Student: The target is SprT-like domain-containing protein.
Target sequence: MKTKWLNRRVAAPGPFLCLVLSQEECDAAMKACKLPATPYLASPRADATTHLLTNSKGESVAIVALGETLGRSSIEIAGLLVHEAVHVWQEHCANIGERRCGSEQEAYGIQGIAQTLLEEYARRIA
Starting binder: GIRFRVMFDNGEPVEVTLEAFREKFREARNIDPDDPERLAFYRDVLWFMLPMFSASDDLSPEDRRFVRRARRFYDRLFG

Predicted complex (target, then binder):
Amino acid sequence: MKTKWLNRRVAAPGPFLCLVLSQEECDAAMKACKLPATPYLASPRADATTHLLTNSKGESVAIVALGETLGRSSIEIAGLLVHEAVHVWQEHCANIGERRCGSEQEAYGIQGIAQTLLEEYARRIA
Amino acid sequence: GIRFRVMFDNGEPVEVTLEAFREKFREARNIDPDDPERLAFYRDVLWFMLPMFSASDDLSPEDRRFVRRARRFYDRLFG
Repeated sequence: MKTKWLNRRVAAPGPFLCLVLSQEECDAAMKACKLPATPYLASPRADATTHLLTNSKGESVAIVALGETLGRSSIEIAGLLVHEAVHVWQEHCANIGERRCGSEQEAYGIQGIAQTLLEEYARRIA
Repeated sequence: GIRFRVMFDNGEPVEVTLEAFREKFREARNIDPDDPERLAFYRDVLWFMLPMFSASDDLSPEDRRFVRRARRFYDRLFG
């Protein structure tokens, strides 16, 4: 299985994004990064989890895992992915040493990450 | 090397390292049993860390004993 790395839509160098929908997909993404397998969700009850990887050069990857979707509305799933996009944005700012970004830069940054994740989710369920 | 962190429900990233695992285990042993939100956080951190380090082939004997102790603690308290 090959991991699909999504285009960054925030200011470069933003993290590469990966949406994983299962333990198998998370295992493939971790292997591509030369890391051992880990649970794809932070707990058995977690609805979504963000995994954050950064190398010594400051290059980063965010692996966003979405848990079971059976019985969830598309609006609920979108809310989960927006929540994870905020995590990704916050860690991006921390990785580049910016403690505070302008309100519009943050708004557009989170929007870009969220839109990338949502478009990928829509493709996965089509 | 690669710095690996995971976002848990409390909003704080946790480093996925043996050093962080030892720290979180020590903190977990000292939690007020009447603080369910903190207890749930440490349950989740230990649940996440145990599979990774239990499967590791390169732990020292001391570190392997620690992982076994952490597993027993988890099973007794949360299992």

Tutor: Every structure and binding outcome here is a computed prediction, not a measurement.

Student: The first step is p.Trp47Met. In the binder's second helix, Trp47 rests on the target's Pro39, Ala42, Ser43 and Pro44. What happens?

Tutor: The calculation strongly disfavors it. Methionine keeps only Pro44, and binder Phe48 loses target Thr38. A thin, flexible chain probably cannot cover this loop as the broad indole does.

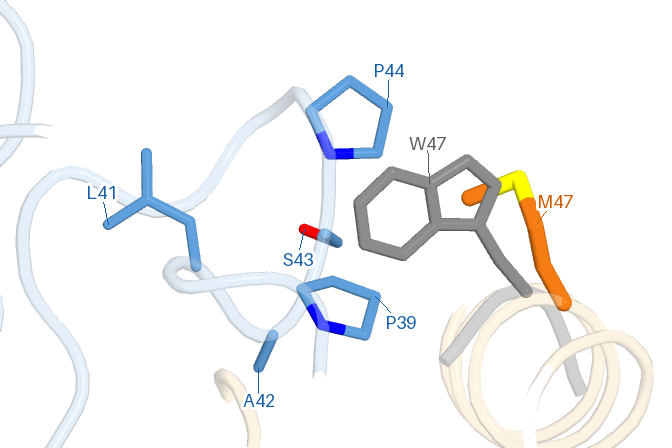
p.Trp47Met near target Pro39, Ala42, Ser43 and Pro44, with the old side chain gray, the new orange and target residues blue. Dashes in these pictures mark polar contacts in a single prediction; the description keeps to bonds found in a majority of the models.

Student: What about p.Phe48Ile + p.Met52Leu? In that helix, Phe48 touches target Thr38, Pro39, Ala42 and His51, while Met52 touches Pro36 and Thr38.

Tutor: The pair is far inferior by the score. Both positions lose Thr38, and Ile48 also loses His51. These branched side chains may lack the reach, though their effects cannot be separated.

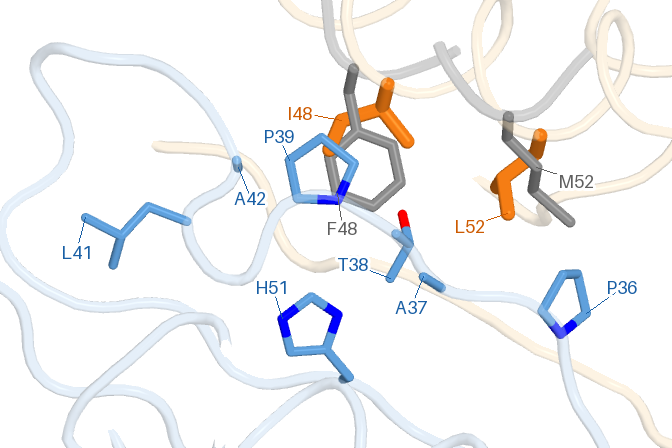
p.Phe48Ile + p.Met52Leu beside target Pro36, Thr38, Pro39, Ala42 and His51.

Student: In the binder's first strand, Arg3 hydrogen-bonds to target Thr54, backbone to backbone. And p.Arg3Lys?

Tutor: The score is essentially unchanged, so Arg3 stays. Lysine makes the same bond, which needs no side-chain atoms.

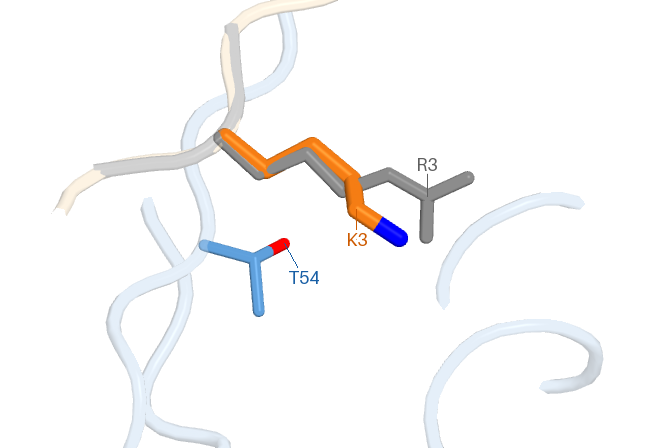
p.Arg3Lys beside target Thr54.

Student: Next is p.Phe8His + p.Phe48Ala. Strand residue Phe8 lies against target Ala42, which Phe48 also touches.

Tutor: This is heavily disfavored by the calculation, and the binder cannot be placed reliably. Removing one ring and making another polar plausibly costs too much nonpolar packing.

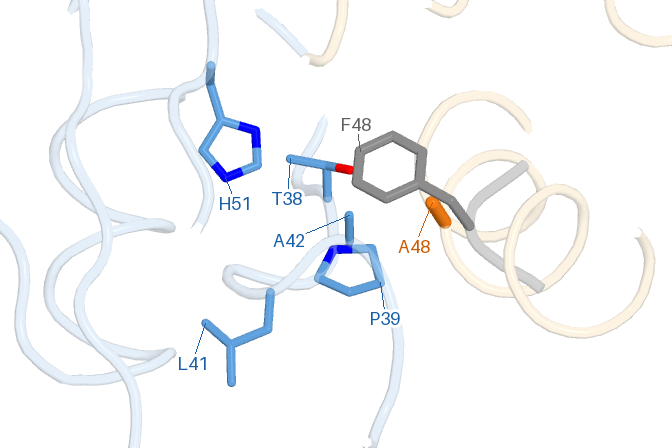
p.Phe48Ala with target Thr38, Pro39, Ala42 and His51.

Student: How does p.Ile2Thr + p.Trp47Tyr fare? Ile2, in the opening loop, contacts target Leu35 and Leu53, and Trp47 covers the stretch from Pro39 to Pro44.

Tutor: By the score, it is much inferior. Thr2 loses Leu53, Tyr47 loses Pro39, and binder Phe48 comes off Ala42. Both replacements offer less hydrophobic surface, and either could be responsible.

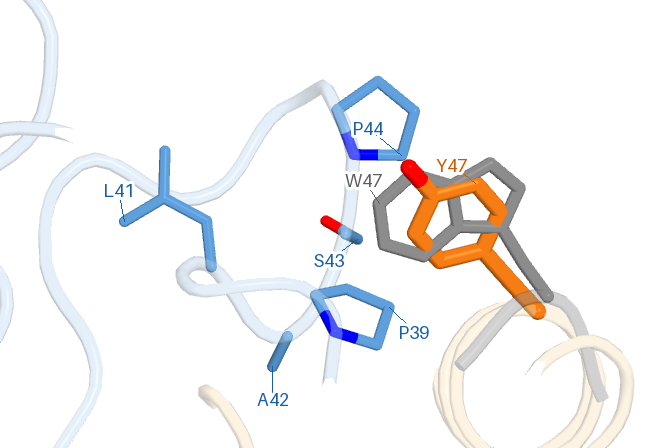
p.Trp47Tyr against target Pro39, Ala42, Ser43 and Pro44.

Student: Consider p.Met7His + p.Trp47Ser + p.Met52Phe. Strand residue Met7 pairs its backbone with target Thr50 and touches Thr50, Leu52 and His87. The other two lie along the target's loop from Pro36 to Pro44.

Tutor: The calculation disfavors them. His7 hydrogen-bonds to His87 but loses the strand pairing, Ser47 only grazes Pro39, and Phe52 keeps just Pro36. Binder Pro51 picks up Pro39, while Phe4 loses Leu35. The gains apparently fail to offset the losses.

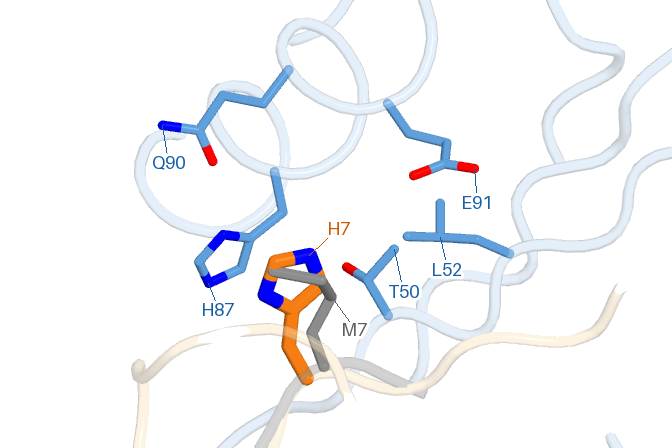
p.Met7His among target Thr50, Leu52 and His87.

Student: And p.Asp44Ile + p.Trp47Tyr? Asp44, a helical turn from Trp47, touches target Ser43 and forms a salt bridge with Arg45.

Tutor: It is inferior by a wide margin in the score, with no trustworthy binding pose. Isoleucine cannot form that bridge, which may compound the loss of the indole.

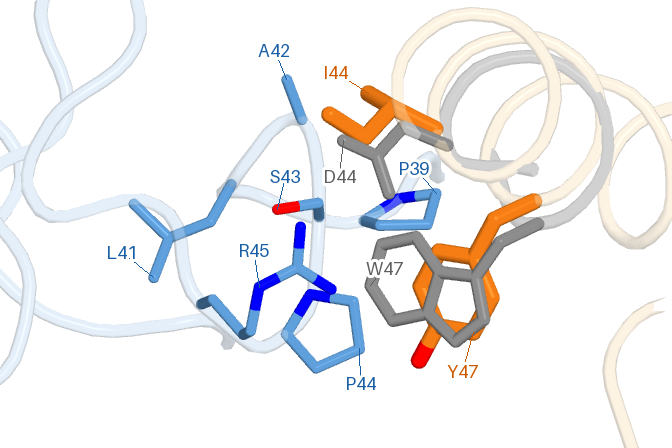
p.Asp44Ile + p.Trp47Tyr, laid onto the earlier design's pose, near target Pro39, Ser43, Pro44 and Arg45.

Student: What does p.Asp44Glu do at that same salt bridge?

Tutor: It is disfavored by the calculation. Glu44 still touches target Ser43, and binder Pro51 gains Pro39, but the bridge to Arg45 disappears. The extra methylene probably misplaces the charge.

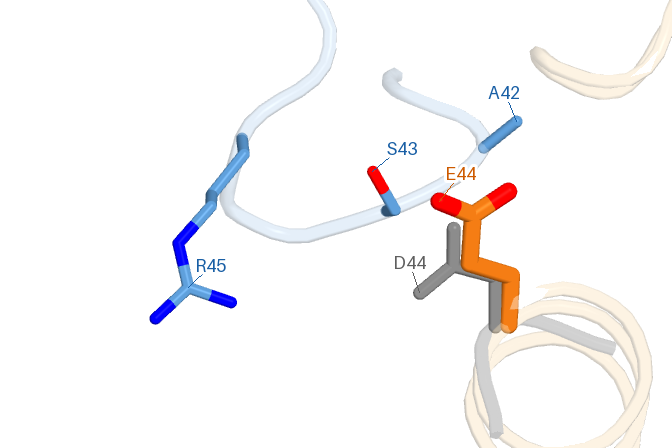
p.Asp44Glu near target Ser43 and Arg45.

Student: The binder's Arg43, in the same helix, sits against target Arg45, positive beside positive. What about p.Arg43Asp?

Tutor: The score rates it far inferior. Asp43 bridges to Arg45 and touches Ser43, and binder Trp47 gains a hydrogen bond to the target's Leu41 backbone. However, Asp44 loses both its contacts, and binder Arg5 loses its bond to target Asn95. The neighboring aspartates may compete for one partner.

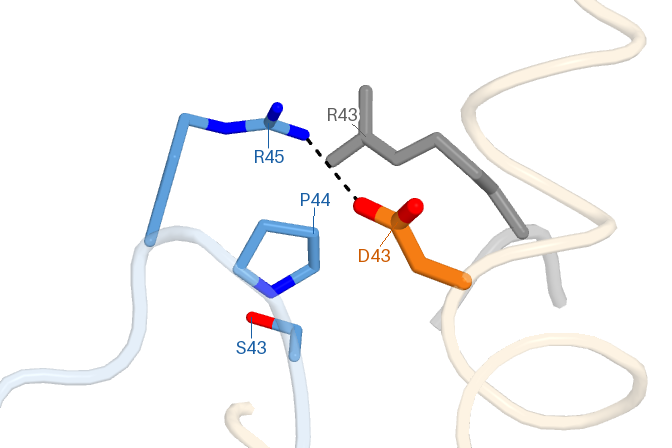
p.Arg43Asp near target Ser43, Pro44 and Arg45.

Student: Take p.Met7Lys + p.Met52Arg. Met7 touches target Thr50, Leu52 and His87, and Met52 touches Pro36 and Thr38.

Tutor: The calculation has no real preference, so the starting binder remains the working design. Lys7 retains the backbone pairing and His87, Arg52 retains Pro36, and binder Phe48 loses Thr38. Their long aliphatic stems may partly substitute for methionine.

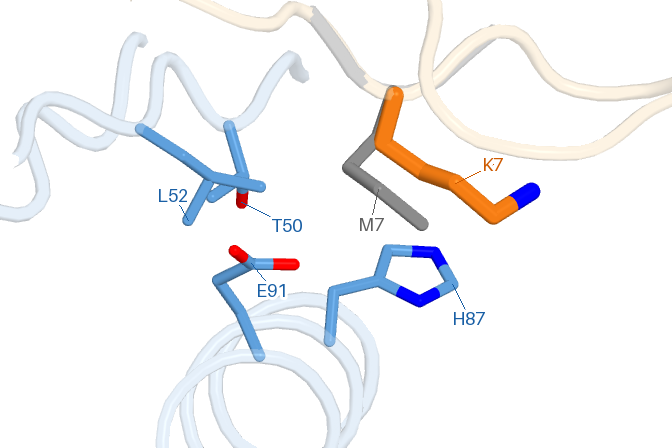
p.Met7Lys near target Thr50, Leu52, His87 and Glu91.

Student: Then p.Arg5Lys + p.Met52Arg? Strand residue Arg5 pairs with target Leu52, forms a salt bridge with Glu91 and hydrogen-bonds to Asn95.

Tutor: This is superior by the score and becomes the working design. Lys5 keeps the pairing and bridge but not Asn95, while Arg52 touches both Pro36 and Thr38. Target His51 now meets binder Val6 instead of Phe48. The Asn95 bond seems dispensable, but the contacts do not explain the gain.

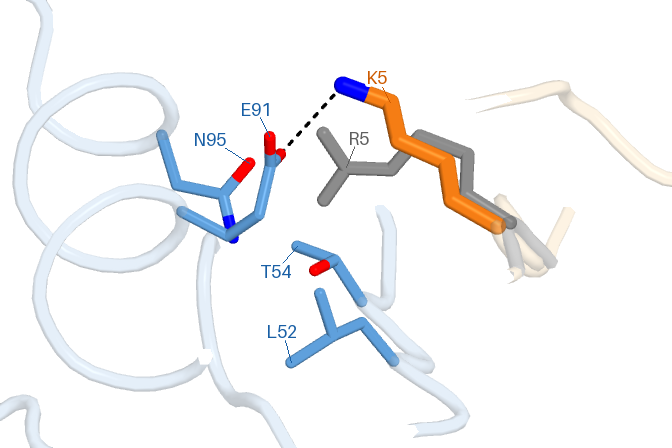
p.Arg5Lys with target Leu52, Glu91 and Asn95.

Student: Next comes p.Ile2Phe + p.Asp9Thr + p.Arg43Val. Ile2 now touches only target Leu53, loop residue Asp9 has no stable contact, and Arg43 is near Arg45.

Tutor: The set is inferior by the score. Phe2 adds target Cys33, Thr54, Asn55 and Val61, Thr9 reaches Ala46, and Val43 has no steady partner. More contacts and less repulsion leave this result unexplained.

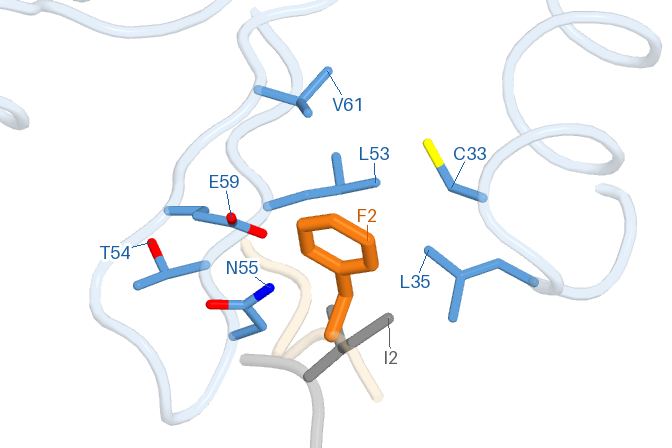
p.Ile2Phe among target Cys33, Leu53, Thr54, Asn55 and Val61.

Student: Pro51, in the second helix, now rests on target Pro39. How does p.Pro51Asn do?

Tutor: The calculation favors it, and it is carried forward. Asn51 keeps Pro39, binder Arg43 settles against Arg45, and Val6 eases off target His51. Replacing proline restores a backbone NH, which might suit the helix.

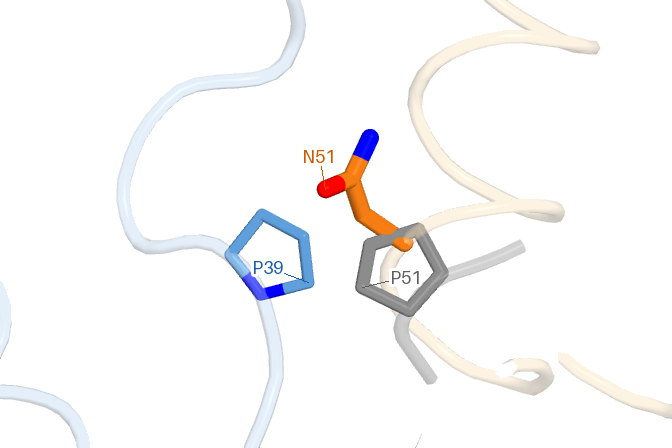
p.Pro51Asn beside target Pro39.

Student: And p.Val6Thr + p.Arg52Phe? Strand residue Val6 only brushes target Ala42, Thr49, Thr50 and His51, while Arg52 lies on Pro36 and Thr38.

Tutor: They are about level by the score and are not kept. Thr6 hydrogen-bonds to His51 and Phe52 adds Ala37, while binder Met7 loses its contact with Glu91. These changes may cancel out.

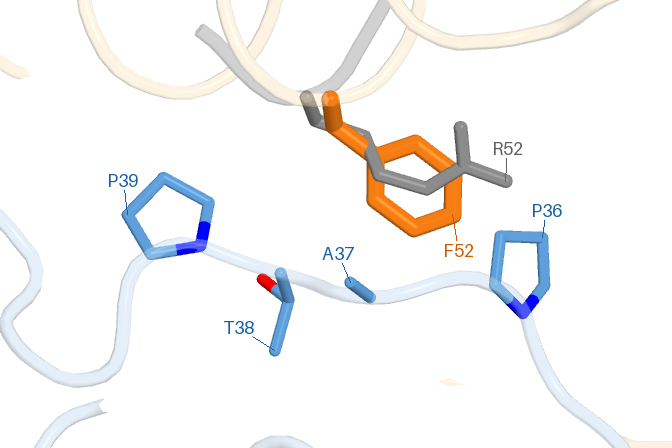
p.Arg52Phe along target Pro36, Ala37, Thr38 and Pro39.

Student: What about p.Phe8Trp, where the old ring touches target Ala42?

Tutor: It comes out inferior by the score, although Trp8 keeps that contact and hydrogen-bonds to the Ala42 backbone. The larger ring may fit awkwardly, but the contacts show no clear cause.

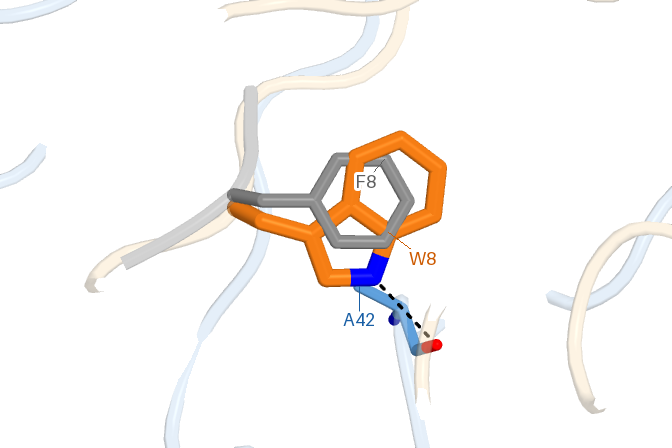
p.Phe8Trp beside target Ala42.

Student: Now p.Met7Gln + p.Phe8Val + p.Arg43Val. Met7 currently touches target Thr50, His87 and Glu91, Phe8 touches Ala42, and Arg43 touches Arg45.

Tutor: The calculation disfavors this combination. Gln7 keeps the strand pairing but loses Glu91, and the valines scarcely reach Ala42 and Arg45. Thinner packing is a plausible cause.

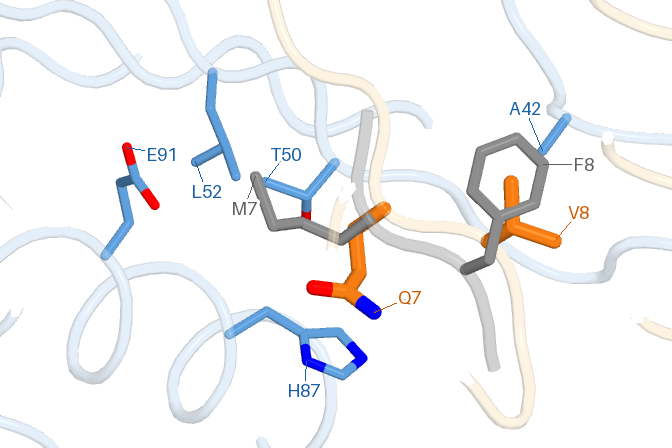
p.Met7Gln + p.Phe8Val near target Ala42, Thr50, His87 and Glu91.

Student: How about p.Met7Val + p.Asp44Thr + p.Trp47Tyr? Met7 has those same partners, Asp44 bridges to target Arg45, and Trp47 spans Pro39 to Pro44.

Tutor: It is greatly inferior by the score. Val7 loses Glu91, Thr44 touches only Ala42, and Tyr47 only Pro44. Binder Val6 regains His51, but Arg43 leaves Arg45. The helix has probably lost much of its hold on the target loop.

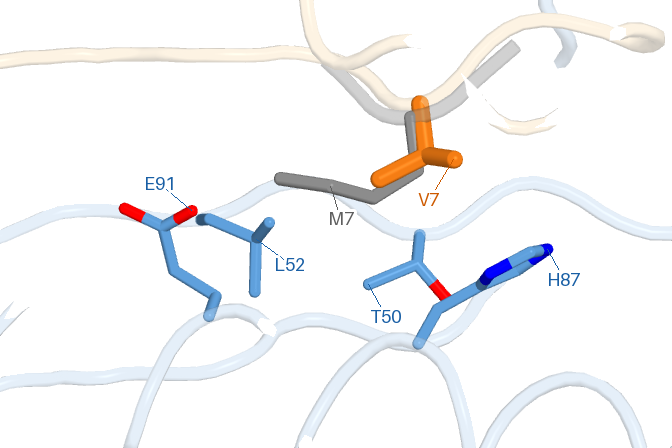
p.Met7Val near target Thr50, His87 and Glu91.

Student: And p.Met7Ile + p.Phe8Met + p.Arg71Gln? Met7 meets target Thr50, His87 and Glu91, Phe8 meets Ala42, and Arg71, in the third helix, has no lasting target contact.

Tutor: These are favored by the calculation and join the working design. Ile7 and Met8 keep their predecessors' partners, and Gln71 stays clear. Binder Asp9 now hydrogen-bonds to target Ser43 and touches Ala46, while Arg43 stops packing on Arg45. The strand's end may sit better, though no single edit can take the credit.

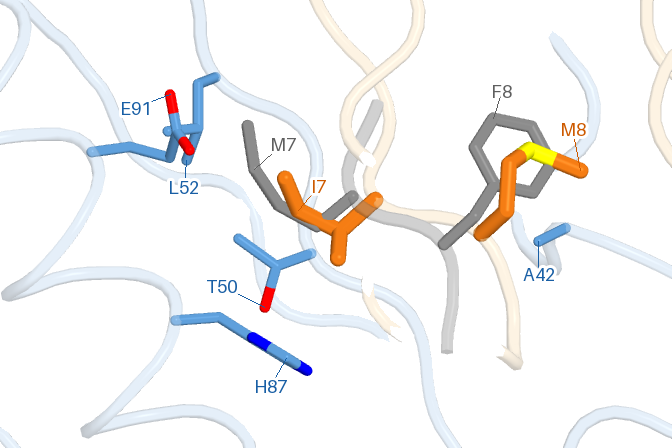
p.Met7Ile + p.Phe8Met near target Ala42, Thr50, His87 and Glu91.

Student: Which design is best overall?

Tutor: That one, carrying p.Arg5Lys + p.Met7Ile + p.Phe8Met + p.Pro51Asn + p.Met52Arg + p.Arg71Gln. It is far superior to the start by the score, and its interface is predicted with confidence.
Final binder: GIRFKVIMDNGEPVEVTLEAFREKFREARNIDPDDPERLAFYRDVLWFMLNRFSASDDLSPEDRRFVRRAQRFYDRLFG

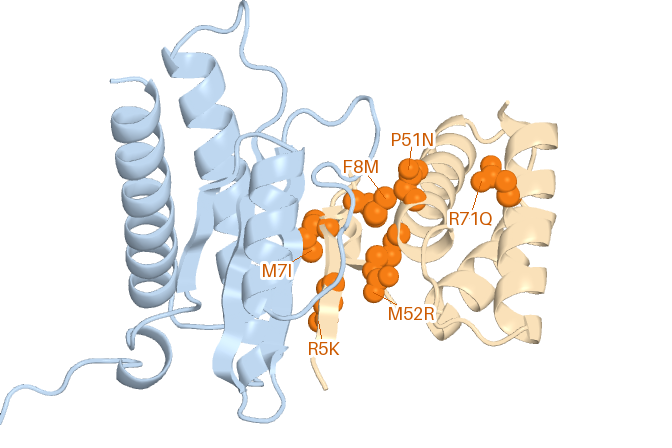
The final complex, with the target pale blue, the binder pale orange and side chains that differ from the start as orange spheres.

Student: So what does this target want from a binder?

Tutor: The predictions favor a strand whose positions 3, 5 and 7 pair with the target's Thr54, Leu52 and Thr50 backbone. Position 3 takes arginine or lysine, and a positive side chain at 5 meets Glu91. Ile2 and Phe4 supply hydrophobic packing around target Leu53, although Phe4 is never varied. Isoleucine at 7 and methionine at 8 suit the best design, with Asp9 reaching target Ser43.

On the helix, they favor Trp47 and Phe48 over the target loop around Pro39 and Ala42, the short Asp44 facing Arg45, and asparagine over proline at 51. Position 52 accepts arginine or phenylalanine against target Pro36 and Thr38.

They argue against shrinking the aromatics at 47 and 48, lengthening or neutralizing Asp44, putting aspartate at 43, and using tryptophan at 8. Some of those lessons rest only on combined edits, and added contacts alone do not guarantee better predicted binding.